# Editing a minibinder against a DUF1579 protein

Our target was a DUF1579 domain-containing protein from Jiulongibacter sediminis, possibly a single domain of the full protein. Its binding site combined strands rich in aromatic side chains with neighboring loops of mostly small or polar residues.

The target sequence: MRLFFIVCLLSSAQIWAQQYPYEVSEKLPFGAQNPEAPEQLKDFGQLAGQYSCQSTARNAQQEWKEPEEIIWRWKFIMNGMGVQDETLKPDGSHSGSIRVYDTDSLTWRVHYYSNTAFPKTLGSWYGNDNENGDIILYRDQAAPNGTPGFYRITFSDIGHDGFEWLGEWVNKPETFSFPTWKISCVRQQ

The starting binder, 67 residues long: MTEMEDLIEFFKEVRKSFDGLSEEEKEMILDEVKKLLENGNYEAAKEILESYFARLLAESEDEFFFR

The binder met this site with its first helix, its third helix and its C-terminal tail. In each round, a script edited the best design so far, the incumbent. All structures and effects on binding were computed, and none has been tested by experiment.

## Round 1

In our computational screen, asparagine in place of Phe53, in the binder's third helix, was predicted to weaken binding greatly. The phenylalanine had rested against target Ala143, Trp169, Phe176 and Phe178, and the variant had no reliable pose. A small polar amide was probably a poor substitute for a ring in such hydrophobic surroundings.

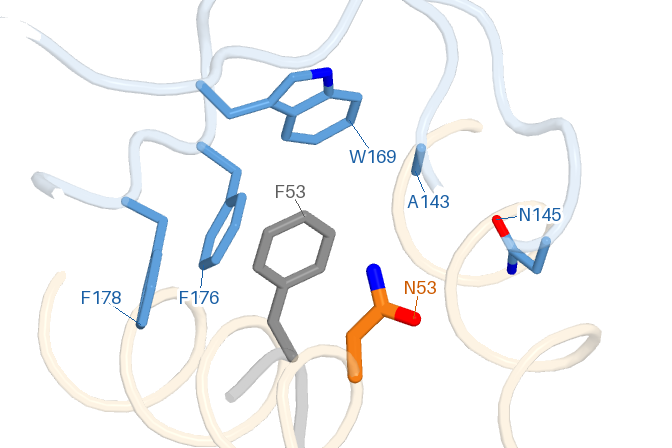
Asparagine in place of Phe53, overlaid on the earlier pose, with the old side chain gray, the new one orange, and target residues including Trp169, Phe176 and Phe178 blue. Here and below, any dashes link polar atoms that lie close in one sampled model; the discussion ignores those that don't recur across predictions.

## Round 2

Next came glutamate in place of Asp6, alanine in place of Phe53, glycine in place of Leu57 and lysine in place of Arg67. The predicted outcome was a large loss of binding, and the binder could not be placed with confidence. Leu57, in the third helix, had touched target Gln62, Pro144 and Phe178. Shrinking both it and Phe53 plausibly hollowed out the interface, although no edit was isolated.

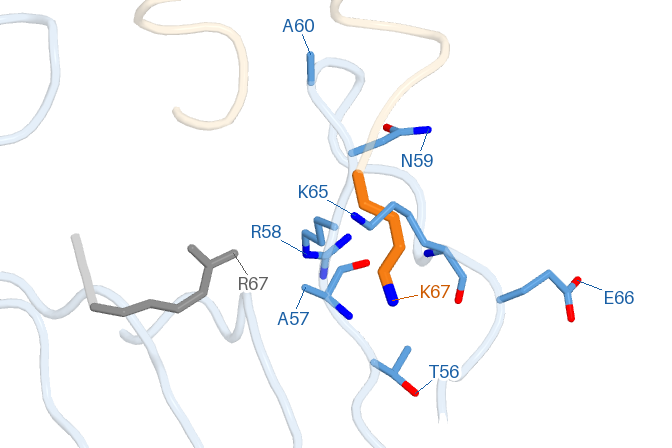
Lysine in place of Arg67, overlaid on the earlier pose near target Arg58, Lys65 and Glu66.

## Round 3

With tryptophan in place of Arg67, the binder's last residue, the design likely ranked alongside the incumbent as a binder. The arginine had lain against target Trp181, and the new ring reached Tyr112 and Trp165 as well. Extra aromatic contact at a presumably mobile chain end seemed to buy little, and the starting design stayed.

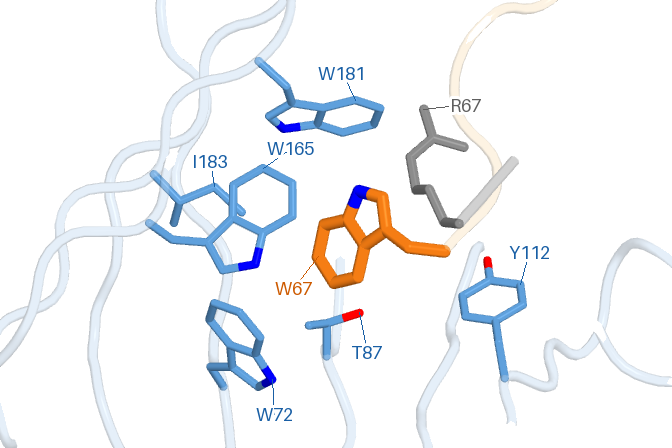
Tryptophan in place of Arg67, with target Tyr112, Trp165 and Trp181.

## Round 4

Methionine in place of Leu49, within the binder's third helix, was predicted to favor binding. Both side chains contacted target Phe176, and the flexible methionine may have fitted that ring better. Elsewhere, binder Arg67 gained a hydrogen bond to target Thr87, while binder Ser17 lost one to Asn145, so the contacts gave no clear explanation. This design became the incumbent.

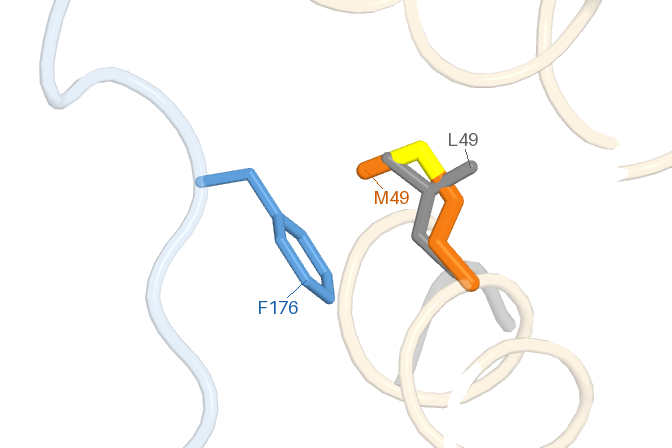
Methionine in place of Leu49, beside target Phe176.

## Round 5

Relative to the incumbent, arginine in place of Ala58 did not appreciably alter the modeled association. Either residue, late in the third helix, touched target Gln61. Binder Ser17 regained its hydrogen bond, while Arg67 lost contacts that included a salt bridge to target Asp85. We kept the alanine.

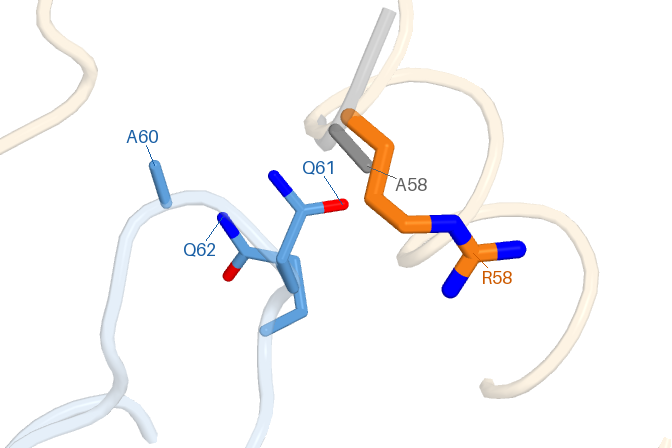
Arginine in place of Ala58, near target Ala60, Gln61 and Gln62.

## Round 6

Together, tyrosine in place of Asp6, tyrosine in place of Glu63 and glutamine in place of Arg67 were predicted to strengthen binding. In the first helix, Tyr6 kept the aspartate's contacts with target Pro173 and Thr175. In the tail, Glu63 had offered a backbone hydrogen bond to target Gln141. Tyr63 lay along Gln141, Ala143 and Pro144, hydrogen bonding to Gln141 and the backbone of Ala142.

Gln67 only grazed target Tyr112, giving up the arginine's salt bridge but also escaping a like charge at target Arg99. The broader coverage by Tyr63 was an attractive explanation, though we could not separate the edits. All three were carried forward.

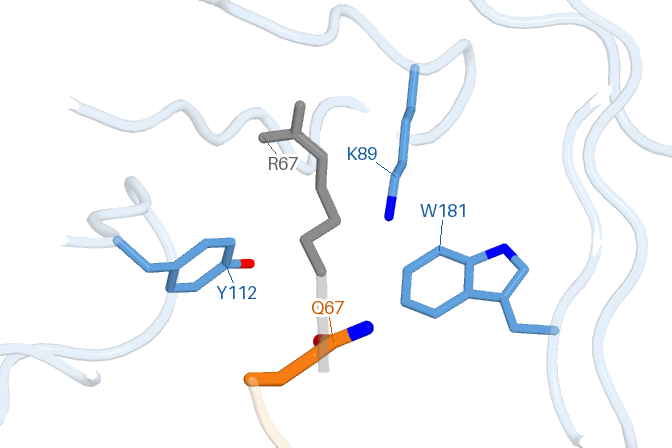
Glutamine in place of Arg67, with the old binder overlaid on the new pose near target Lys89, Tyr112 and Trp181.

## Round 7

The computed outcome of leucine in place of Phe10, in the binder's first helix, was a large loss of binding. Leucine still reached target Trp169, Asn171 and Phe176, but no longer Thr147. Being hydrophobic was apparently not enough here, and the breadth of a flat ring probably mattered.

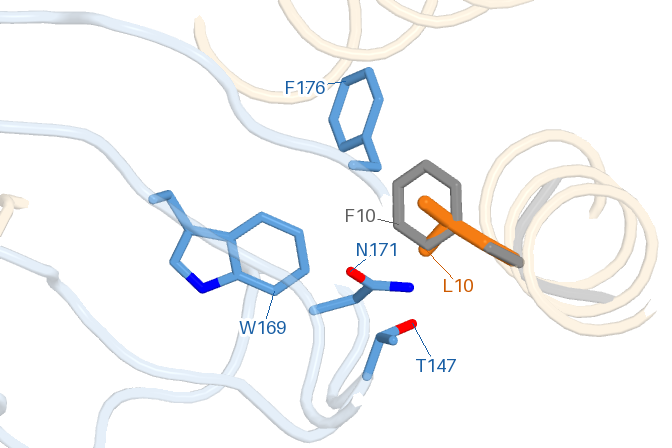
Leucine in place of Phe10, among target Thr147, Trp169, Asn171 and Phe176.

## Round 8

With leucine in place of Phe10, phenylalanine in place of Leu56 and glycine in place of Phe66, the design likely ranked far below the incumbent as a binder. No dependable pose emerged. Leu56 had adjoined target Pro144 and Asn145, and Phe66, in the tail, had met Trp125, Tyr151, Trp165 and Trp181. Since the Phe10 edit was costly alone, this round said little about its companions.

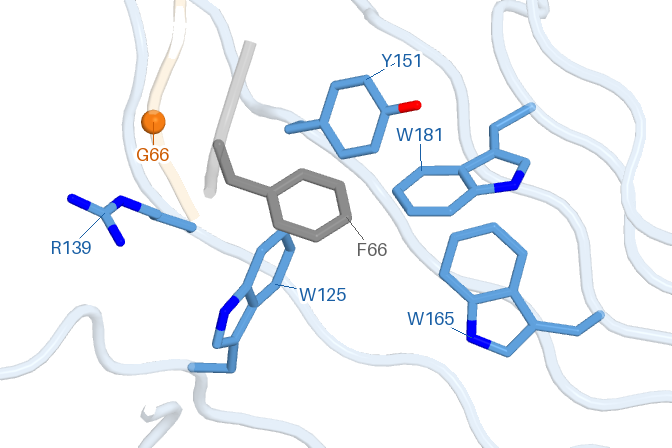
Glycine in place of Phe66, overlaid on the earlier pose near target Trp125, Tyr151, Trp165 and Trp181.

## Round 9

Isoleucine in place of Glu3, methionine in place of Leu56, arginine in place of Phe64 and threonine in place of Gln67 were predicted, as a set, to disfavor binding strongly. The pose shifted. Ile3 lost the glutamate's contact with target Thr175, while Met56 kept the leucine's partners. Arg64 gave up a backbone hydrogen bond to target Gln141 and sat near the like charge of target Lys65. Thr67 found new hydrogen bonds to target Ser97 and Trp165, but these apparently did not offset the rearrangement, which we could not trace to one edit.

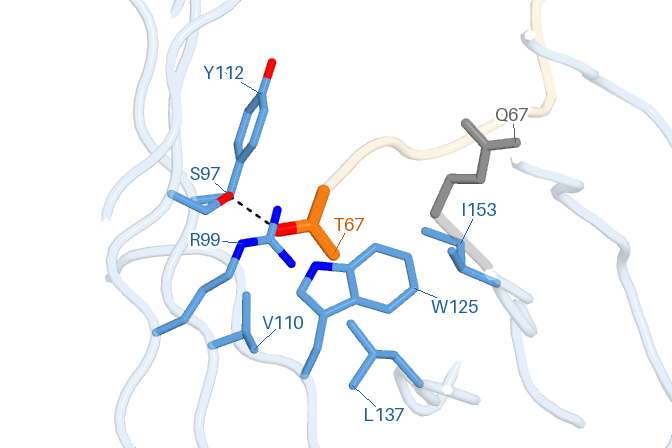
Threonine in place of Gln67, with the old binder overlaid on the new pose near target Ser97, Val110 and Trp125.

## Round 10

Relative to the incumbent, glutamine in place of Glu3, phenylalanine in place of Val14, leucine in place of Ala54 and serine in place of Gln67 greatly weakened the predicted association. The binder's placement became uncertain. Val14, in the first helix, had just brushed target Asn145, and Ala54, in the third, had sat against Gln62 and Phe178. Larger side chains may have crowded either spot, but neither was tested alone.

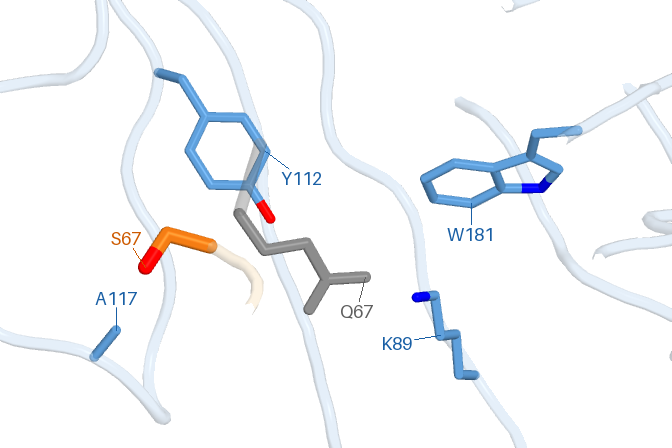
Serine in place of Gln67, overlaid on the earlier pose near target Lys89, Tyr112 and Trp181.

## Round 11

In our screen, leucine in place of Tyr6, aspartate in place of Glu50, lysine in place of Phe65 and lysine in place of Gln67 were predicted to weaken binding. Positions 6 and 67 kept their partners. The shorter Asp50, in the third helix, retained target Phe178 but lost Phe176. Phe65 had rested on target Tyr151, Trp169 and Thr180, whereas Lys65 made no lasting contact. Either loss of packing could have contributed.

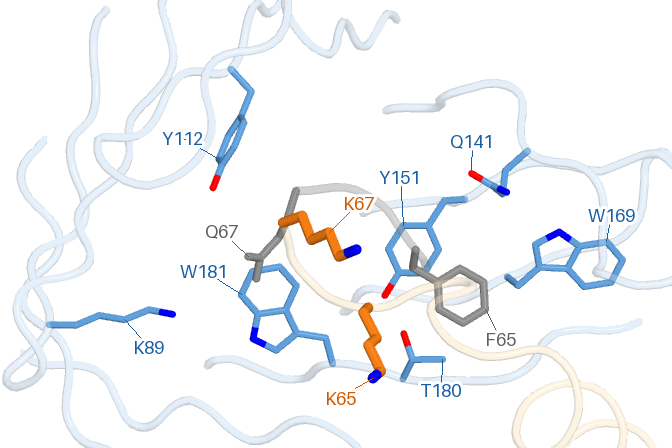
Lysines in place of Phe65 and Gln67, with target Tyr112, Tyr151, Trp169 and Thr180.

## Round 12

We then saw aspartate in place of Glu13, leucine in place of Phe53 and arginine in place of Tyr63. The predicted outcome was a large loss of binding, with no trustworthy pose. Glu13 had bonded to target Asn145 through its backbone, which aspartate could in principle also do. Removing the rings of Phe53 and Tyr63 seemed the likelier cause, though their shares remained unknown.

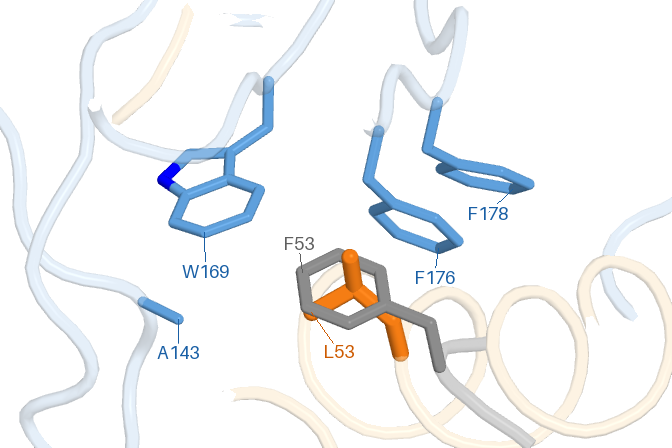
Leucine in place of Phe53, with target Ala143, Trp169, Phe176 and Phe178.

## Round 13

With glutamine in place of Glu50, the design likely ranked level with the incumbent as a binder. Glutamine preserved the packing against target Phe176 and Phe178 and added a hydrogen bond to the backbone of Ser177, while binder Lys46 lost one to the backbone of Thr175. The negative charge thus seemed dispensable, but the incumbent kept its glutamate.

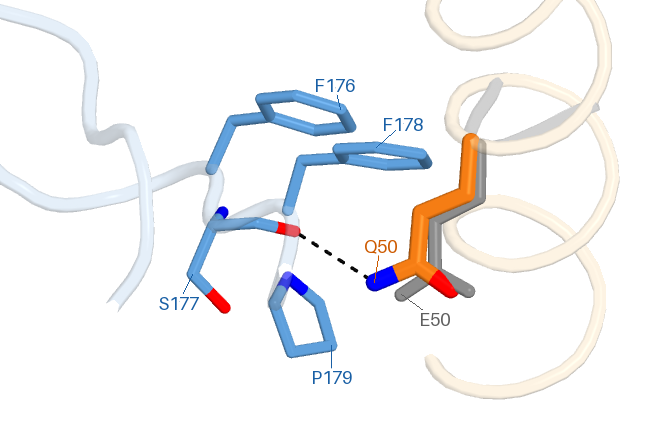
Glutamine in place of Glu50, beside target Phe176, Ser177 and Phe178.

## Round 14

Arginine in place of Ala58, now on the newer incumbent, again had a neutral influence on predicted binding. Its partner remained target Gln61, suggesting a position at the rim with room to spare. The edit was not kept.

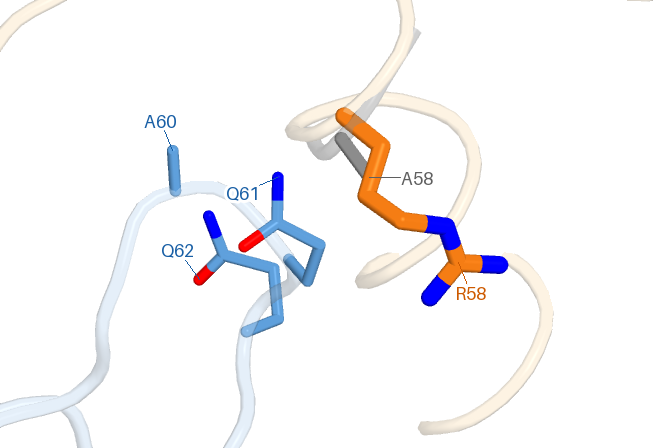
Arginine in place of Ala58, beside target Gln61 and its neighbors Ala60 and Gln62.

## Round 15

Relative to the incumbent, glutamine in place of Phe64 left the modeled association about the same. This tail residue held target Gln141 through a backbone hydrogen bond, which survived the swap and evidently needed no ring. Binder Phe66 lost contact with target Tyr151, and the incumbent stayed.

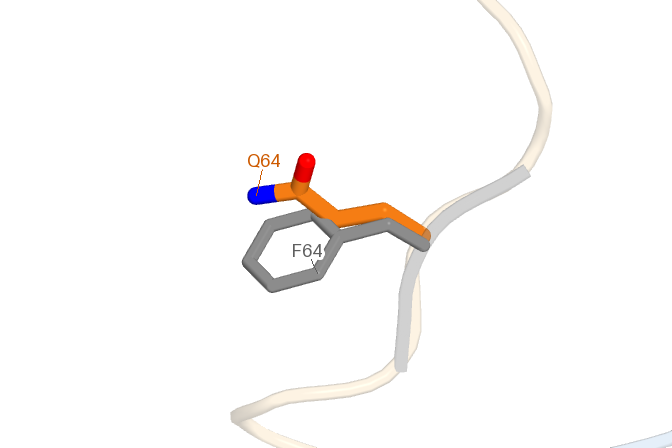
Glutamine in place of Phe64, with no target residue near enough to be drawn.

## Round 16

Leucine in place of Phe18, lysine in place of Phe64, proline in place of Phe65 and glycine in place of Phe66 were together predicted to strengthen binding. Position 18, in a loop, had no stable target contact before or after. Lys64 kept the backbone bond to target Gln141, and Pro65 still met Tyr151 and Thr180, though not Trp169. Gly66 gave up the phenylalanine's aromatic packing, but both it and Gln67 formed backbone hydrogen bonds to Gln141, while Tyr63 lost its own bond to that residue.

Proline restricts a backbone and glycine permits unusual turns, so the pair may have helped the tail settle around Gln141. That remained an inference, as the edits arrived together. All four were kept.

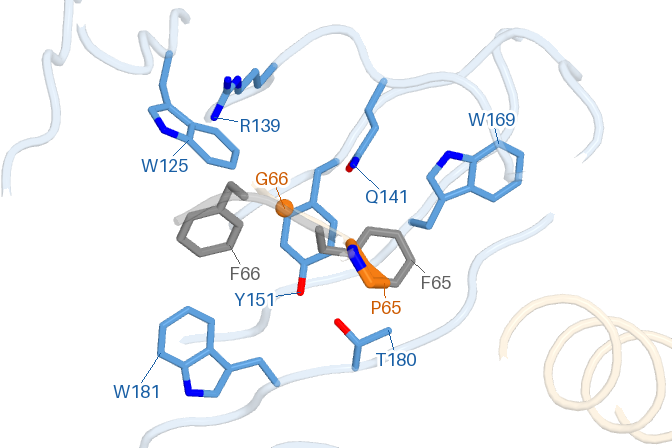
Proline in place of Phe65 and glycine in place of Phe66, with target Gln141, Tyr151, Thr180 and Trp181.

## What this target wants

The design from round 16 was the overall best, combining the edits of rounds 4, 6 and 16. It had a confidently modeled interface and was predicted to bind far better than the start.

Its sequence: MTEMEYLIEFFKEVRKSLDGLSEEEKEMILDEVKKLLENGNYEAAKEIMESYFARLLAESEDYKPGQ

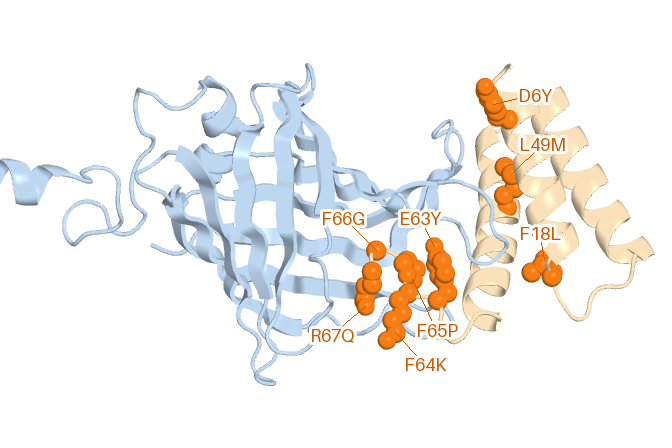
The whole final complex, with the target pale blue, the binder pale orange and side chains that differ from the start as orange spheres.

Above all, the predictions favored phenylalanines at binder positions 10 and 53, against the target's aromatic patch of Trp169, Phe176 and Phe178. Around them, they favored methionine over leucine at 49 and accepted glutamate or glutamine at 50. The best design also retained Leu7 on target Phe176, a small Ala54, and Leu56 and Leu57 against target Pro144, although these were never tested singly.

In combination with other edits, the predictions favored tyrosine at 6 beside target Pro173, tyrosine at 63 along the target loop from Gln141 to Pro144, and a tail with Pro65 and Gly66 that bonded to Gln141 through its backbone. Positions 58 and 64 tolerated quite different side chains, and extra aromatic bulk at 67 brought no predicted gain.

The clearest thing to avoid was replacing either central phenylalanine with a smaller side chain, as every such variant had much weaker predicted binding. The models also gave reason for caution about enlarging positions 14 and 54, shortening 50 or 57, or placing lysine at 65, though that evidence came only from combined edits.